# Mutating a minibinder against a DUF3006 protein

The surface this binder covers has two parts: a helical stretch where greasy side chains lie among positive charges, and a neighbouring patch of strand and loop rich in acidic groups. It belongs to a DUF3006 domain-containing protein from a Clostridiaceae bacterium, and the sequence here may be just one domain.

Target sequence: MTGIIDRFEGGFAVVELPDGIQNFALSDCPLDLSEGQVVIIEGGSITGIDEAATAARAEKLRSRFAHLKRRSDG

The starting minibinder, 88 residues long: MSSREFAEKLAEMIENALKNGKVIAMGKIRYVTSPSKRSFAKEFLDFTKNNLDDLQAVLDKAGSYLDNGKPQIFEIFLLMLEEIQAQQ

Predicted starting complex, target first:
């Protein structure tokens, strides 16, 4: 399953999942994690970054912002 | 609404979000409770209040949060902007 990293608190990543927020210990994850990344969760741990979904999310946010800016110009 | 009125409404929404710990915009609830989100919101509020007659500068500042790797706080600001635009 996948979730979106919302923030970091102490030694934990706070991740938004479809069914709620869950904390994941960073000590169990050798990956270099950042807010807004879509992460892969297996067996109660973050095991990977979904780079394509992460990029798609950022592009969707950028597209929404571009649409807003076109309307404010006009 | 004028560009100045748009920027004034944005500053009001950011200020209220900081006071209430949350914002409701575009049918979504977002929390502004973490120290980092509060710090960025305070920064953007101050910038917006100092640039009320330059909406383009305000929008550019908002966009910089996405460009600087802060997509979560950027989404909160985007929702505010979309909410205000929906009132036009």
């Amino acid at each position: 399953m996948t979730g979106i990293i919302d923030r970091f608190e102490g030694g934990f990543a706070v991740v938004e999942l479809p069914d709620g927020i869950q904390n994941f210990a960073l000590s169990d994850c050798p990956l270099d994690l950042s807010e807004g990344q879509v992460v892969i969760i297996e067996g109660g741990s973050i095991t990977g970054i979904d780079e394509a979904a992460t990029a798609a999310r950022a592009e969707k946010l950028r597209s929404r912002f571009a649409h807003l800016k076109r309307r404010s110009d006009g | 609404m004028s560009s100045r009125e748009f920027a004034e409404k944005l500053a009001e929404m950011i200020e209220n979000a900081l006071k209430n710990g949350k914002v409701i915009a575009m049918g979504k609830i977002r929390y502004v409770t973490s120290p980092s989100k509060r710090s960025f919101a305070k920064e953007f509020l101050d910038f917006t209040k100092n640039n009320l007659d330059d909406l383009q500068a305000v929008l550019d500042k908002a966009g910089s949060y996405l460009d600087n790797g802060k997509p979560q706080i950027f989404e909160i600001f985007l929702l505010m902007l979309e909410e205000i635009q929906a009132q036009q």

All structures and binding effects here are computed rather than measured, so they may be mistaken.

The target's helical stretch displays L61, F65 and L68 among R57, R62, R64, K69 and R71, while the acidic patch includes D6 and E35. Each mutant is compared with the parent sequence, meaning the best design so far, and its mutations are dropped unless they improve on it.

## L78I+L81V

What happens when two leucines in binder helix 4 become beta-branched residues?

Result: The mutant comes out behind in the prediction. Binder I78 trades target R64 for L61 and L68 while keeping F65, and V81 meets target L68 just as leucine does. With so much packing retained, the cost may lie in branching near the backbone, which helices tolerate less well.

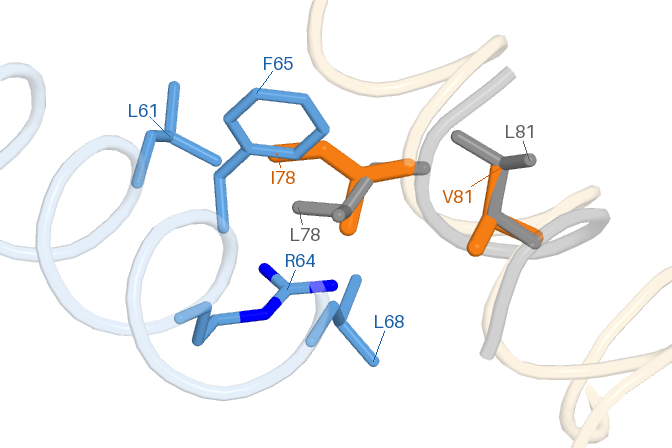
L78I+L81V near target L61, R64, F65 and L68, with old side chains gray, new ones orange and target residues blue. The close-ups each come from a single predicted structure, whose polar contacts are dashed; the text counts only contacts that most of the models share.

## P71L

How does leucine compare with proline early in binder helix 4?

Result: P71L is expected to enhance affinity and joins the parent sequence. Proline only grazes the target, whereas leucine rests against its G36, A58 and L61, and binder K37 gains a salt bridge to target E35. The added nonpolar contact may help, as may freeing the backbone from proline's ring.

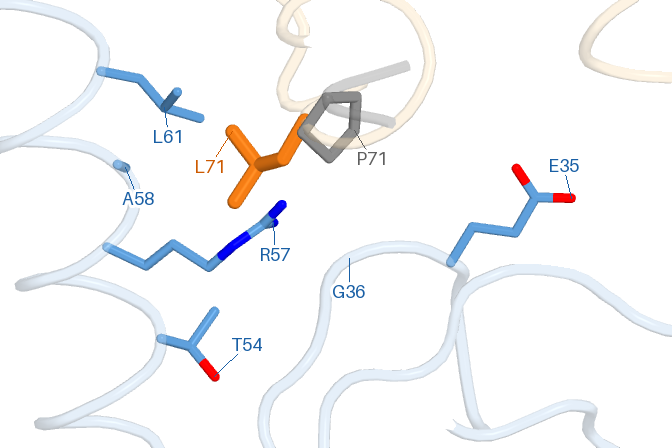
P71L beside target G36, A58 and L61.

## E75S+L79D

What if binder helix 4 gives up an acid at one position and gains one a turn later?

Result: This pair is superior by the score, and both mutations are carried forward. Binder S75 loses glutamate's salt bridge to target R57 but still touches L61. D79 forms a salt bridge with target R64, which leucine hardly reaches. An acid plausibly suits that arginine better, though this mutant cannot divide the credit.

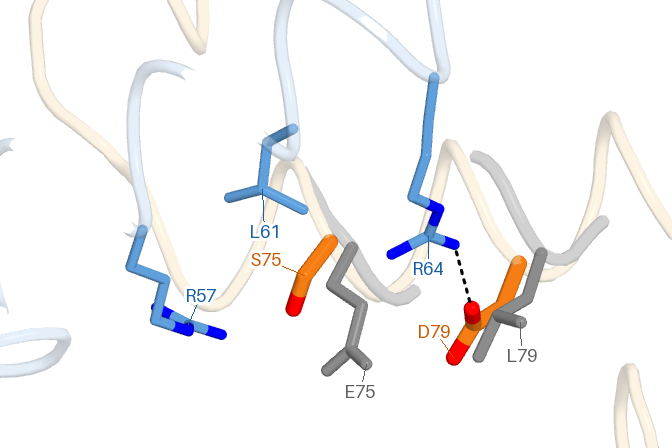
E75S+L79D with target R57, L61 and R64.

## R30E

What does reversing a charge in binder strand 2 do?

Result: The prediction puts R30E behind. Binder R30 sits near the like charge of target R57, so removing it looks attractive. But glutamate finds no lasting partner, and binder S75 slips off target L61. The contacts do not clearly explain the loss.

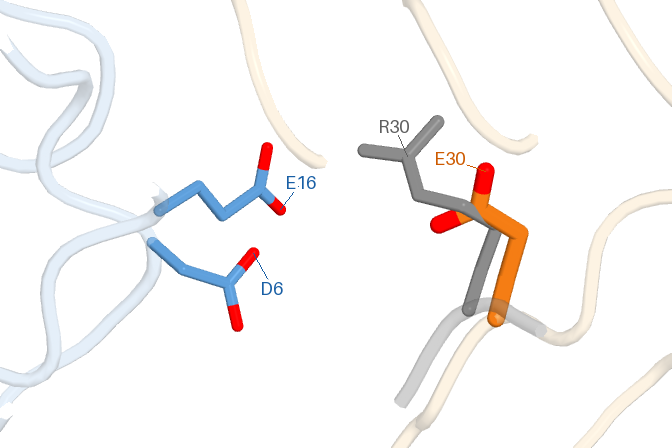
R30E with target D6 and E16.

## K37L+L59E

Can binder helix 2 take a leucine while helix 3 takes a glutamate?

Result: The mutations are expected to reduce affinity sharply. Binder K37 forms salt bridges with target D6 and E35 and a hydrogen bond to the D6 backbone; leucine merely leans on E35. E59 gives up leucine's packing against target F65, and binder Q85 loses hold of target L68. Either mutation could be responsible, since each removes a chemical match.

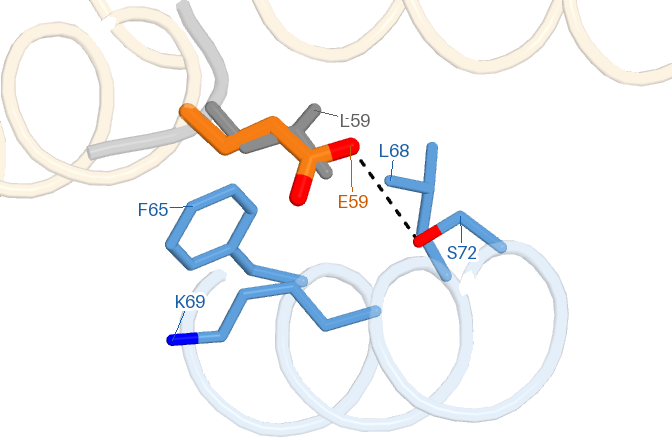
L59E near target F65, L68, K69 and S72.

## K37Y

How does tyrosine fare in place of that helix 2 lysine?

Result: It is inferior by the score. Binder Y37 keeps the hydrogen bond to the target's D6 backbone and lies against E35, but cannot form salt bridges. New contacts elsewhere, including binder R30 with target D6, do not compensate. The acidic patch appears to want a positive charge here.

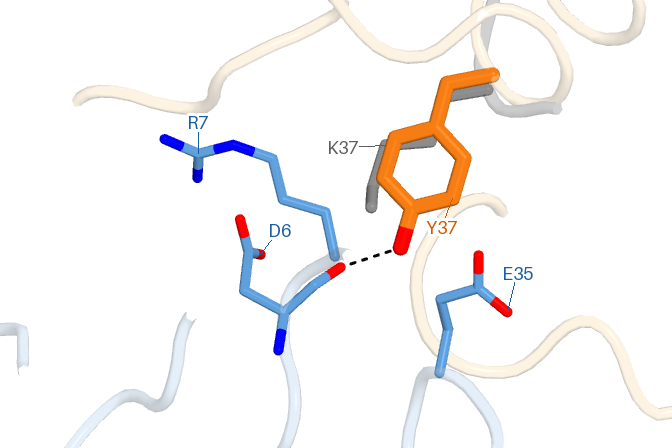
K37Y beside target D6, R7 and E35.

## Q72R+E82R

What follows from placing two arginines on binder helix 4?

Result: This mutant comes out far behind in the prediction. Binder Q72 hydrogen-bonds to target D6 and R57; arginine instead makes salt bridges to D6 and E16 while bringing positive charge near R57. R82 turns a salt bridge with target R64 into a like-charge encounter, and binder D79 loses R64 too. Repulsion at either site could contribute.

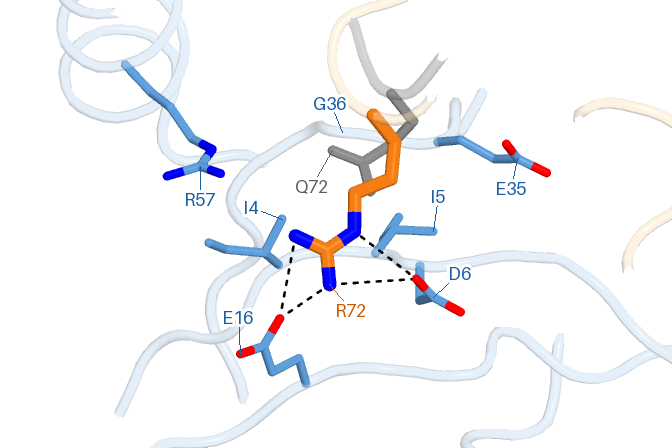
Q72R among target D6, E16, E35 and R57.

## L78Y+Q85R

How do larger side chains do in the later turns of binder helix 4?

Result: Predicted affinity is reduced. Binder Y78 reaches target L68 but leaves L61. R85 loses glutamine's hydrogen bond to the target's L68 backbone and approaches the positive R71. Binder D79 and E82 also lose their salt bridges to target R64, suggesting a disturbed fit along the helix.

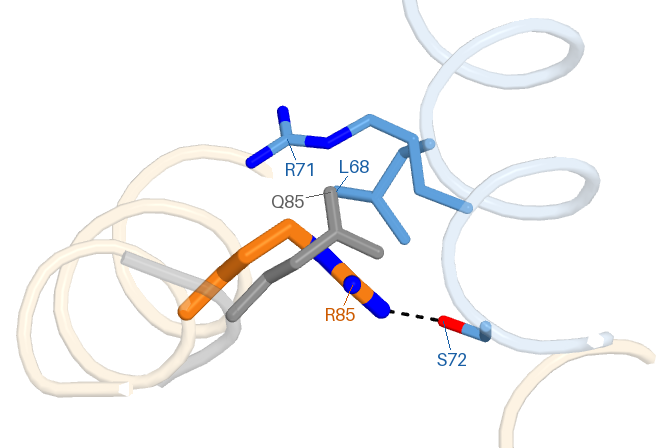
Q85R near target L68, R71 and S72.

## R30K+K37E

What about a conservative swap in binder strand 2 together with a charge reversal in helix 2?

Result: By the score, the pair is greatly inferior. Binder K30 stays near target R57, much like arginine. E37 loses lysine's bonds to the acidic patch and faces target E35 with a like charge, while binder D67 loses target R62. The reversal is the likelier cause, given the other mutants at 37.

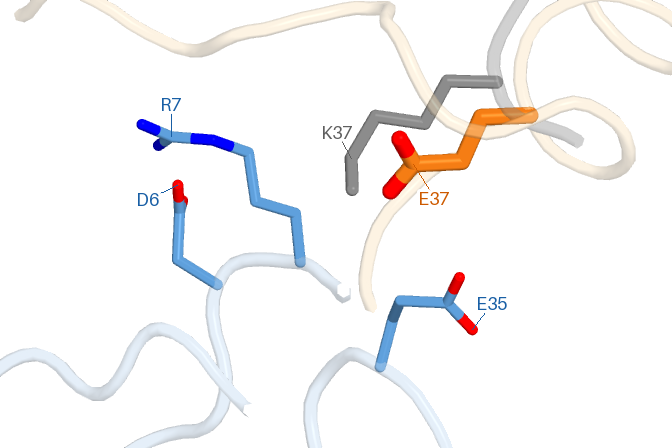
K37E with target D6, R7 and E35.

## D67E+Q72H

What happens with a longer acid in binder helix 3 and a histidine in helix 4?

Result: A large reduction in affinity is expected. Binder E67 loses aspartate's salt bridge to target R62. H72 preserves the hydrogen bonds to target D6 and R57 but no longer lies against E35, which also loses its bonds to binder S34 and K37. Keeping the hydrogen bonds at 72 is not enough for this pair.

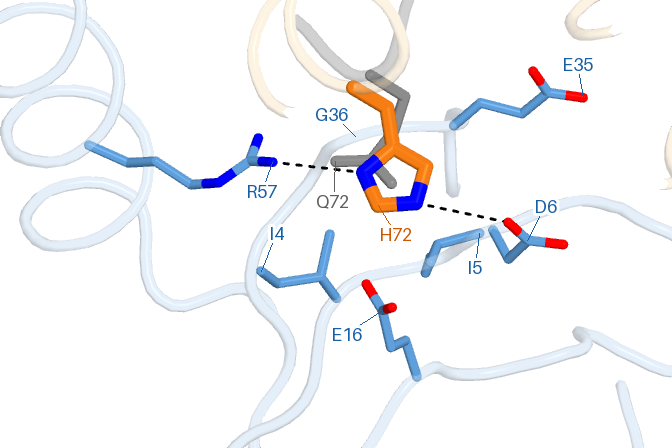
Q72H among target D6, E35, G36 and R57.

## S36K

Does another lysine in binder helix 2 make a difference?

Result: The mutant comes out level in the prediction, so S36 stays. Serine and lysine alike only brush target E35. A nearby opposite charge seems to offer little unless the side chains engage.

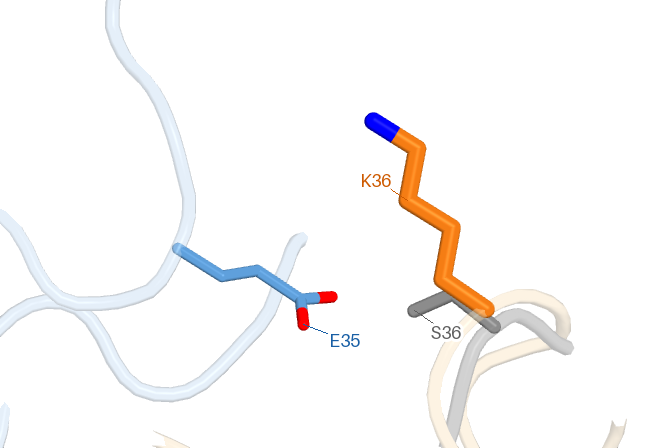
S36K near target E35.

## Q72R

What does the arginine at binder position 72 do alone?

Result: It is expected to reduce affinity greatly, even with E82 intact. Salt bridges to target D6 and E16 again replace glutamine's hydrogen bonds, and packing against G36 disappears. Neutral glutamine can link acidic D6 and basic R57, whereas arginine probably attracts one while repelling the other.

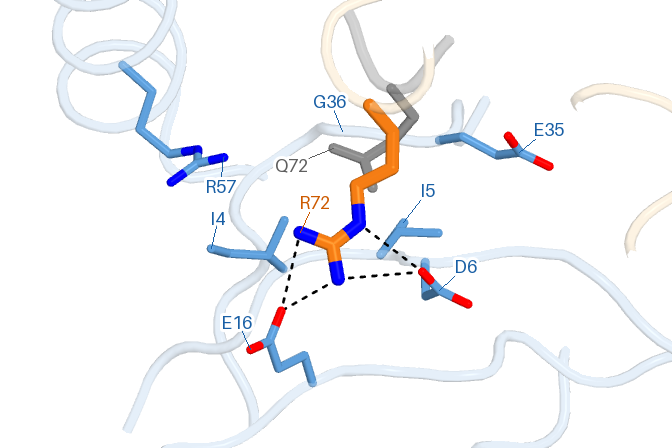
Q72R with target D6, E16, G36 and R57.

## G63V

What if a glycine in binder helix 3 becomes valine?

Result: The score is essentially unchanged, and G63 remains. Valine settles against target F65, which glycine scarcely meets, and binder D60 pairs with target K69. Perhaps valine's modest liking for helices offsets these gains; the contacts alone do not say.

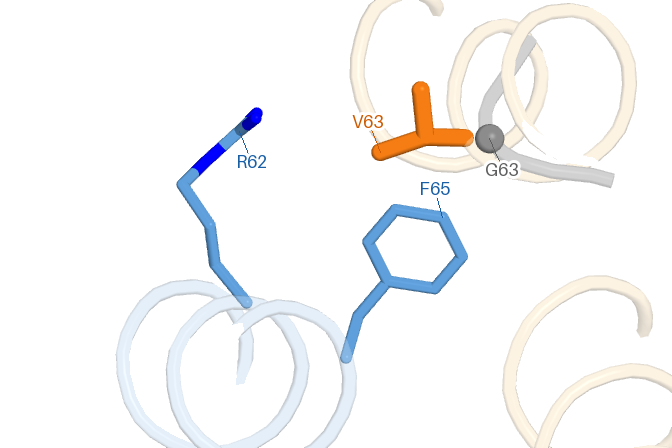
G63V beside target R62 and F65.

## L71I

Does the branching of the side chain matter at binder position 71?

Result: Predicted affinity is about the same, so L71 stays. Leucine packs against target A58 and L61, while isoleucine touches them only lightly. The earlier gain may therefore owe as much to replacing proline as to leucine's exact fit.

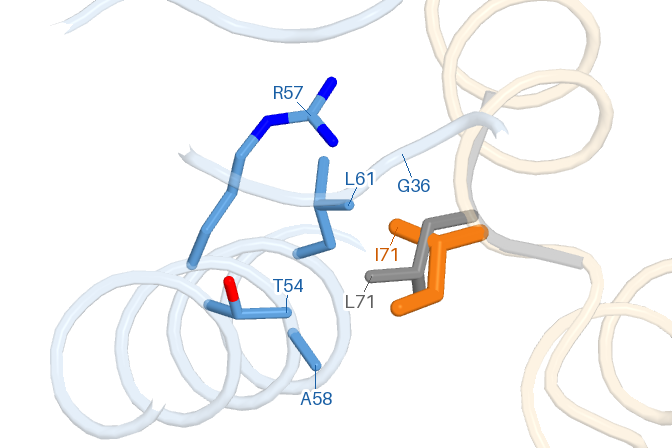
L71I near target R57, A58 and L61.

## S75E

What happens when glutamate returns to binder position 75, with D79 in place?

Result: The reversion comes out behind in the prediction. Glutamate keeps the contact with target L61 and adds salt bridges to R57 and R64, so the contacts do not explain the loss. Serine is favored in this background, possibly because a charge is costly to shield from water beside L61.

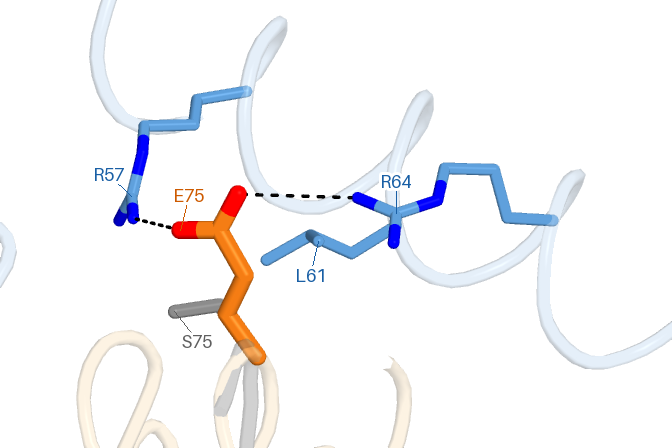
S75E with target R57, L61 and R64.

## T33Y+D67E

How does a tyrosine in a binder loop combine with the longer acid in helix 3?

Result: The combination is inferior by the score. Binder Y33 stacks against and hydrogen-bonds to target R7, which threonine hardly touches, and E67 keeps the salt bridge to target R62 this time. However, binder S34 loses target E35, and binder L66 loses target L61. Those losses may outweigh the gain, but neither mutation is isolated.

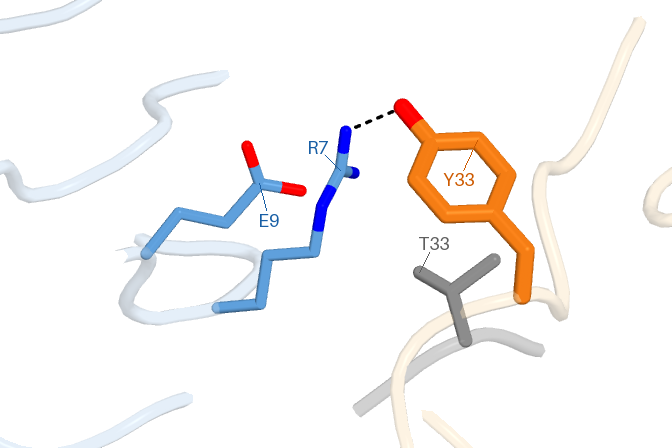
T33Y beside target R7 and E9.

## Q72M

Can methionine, similar in size but nonpolar, stand in for the glutamine in binder helix 4?

Result: Q72M falls far behind in the prediction. Methionine still lies against target D6, E35 and G36 and adds I4, but the hydrogen bonds to D6 and R57 vanish. Filling the space seems insufficient between these charged residues.

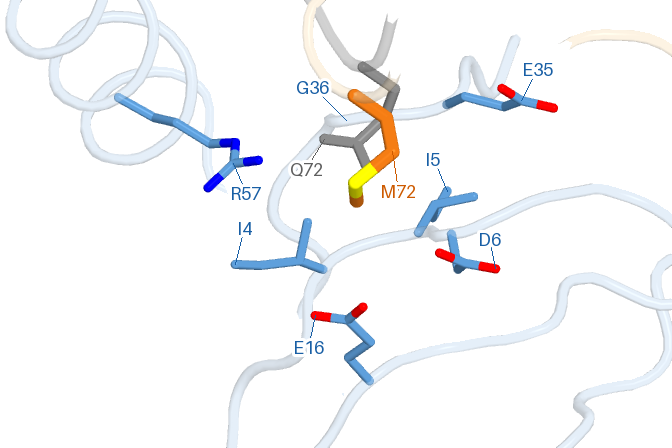
Q72M among target I4, D6, G36 and R57.

## F74E

What does an acid do in place of the phenylalanine in binder helix 4?

Result: F74E is expected to reduce affinity. The binder's ring packs against target L61 and F65, whereas glutamate only skims F65, and binder S75 loses L61 as well. Despite the surrounding arginines, this spot apparently needs a nonpolar partner.

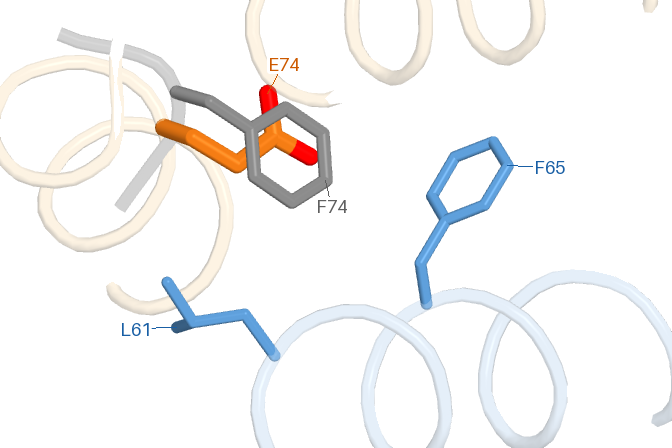
F74E near target L61 and F65.

## What this target wants

The best design overall carries P71L+E75S+L79D. It comes out far ahead of the start in the prediction, with a confidently modelled interface.

Its sequence: MSSREFAEKLAEMIENALKNGKVIAMGKIRYVTSPSKRSFAKEFLDFTKNNLDDLQAVLDKAGSYLDNGKLQIFSIFLDMLEEIQAQQ

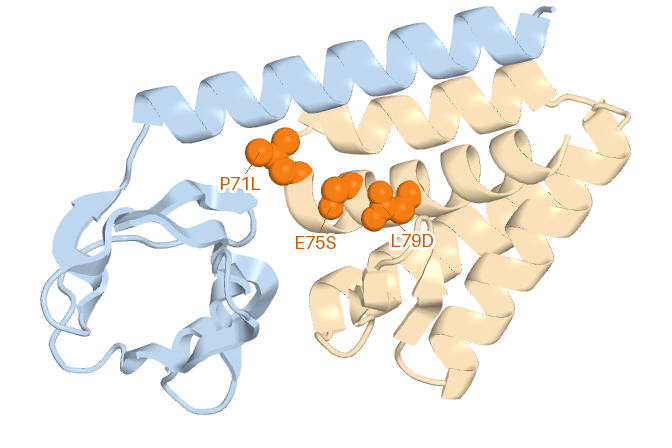
The whole final complex, with the target pale blue, the binder pale orange and side chains that differ from the start as orange spheres.

The predictions favor nonpolar cover for the target's A58, L61, F65 and L68, supplied by binder L59, L66, F74, L78 and L81, with leucine or isoleucine at 71 and a small serine at 75. Along the edges, the favored design sets binder D67 against target R62 and binder D79 and E82 against target R64, while binder Q85 hydrogen-bonds to the target's L68 backbone. Several of these positions change only in pairs, and L66 never does, so their individual worth is less certain.

At the acidic patch, the predictions favor a positive binder K37 for target D6 and E35, and a neutral, polar binder Q72 linking target D6 and R57. They argue against replacing either one, putting an acid at binder 30, 74 or 75, or facing the target's arginines with new ones. Extra salt bridges bring no predicted benefit when they displace a side chain that already suits its surroundings.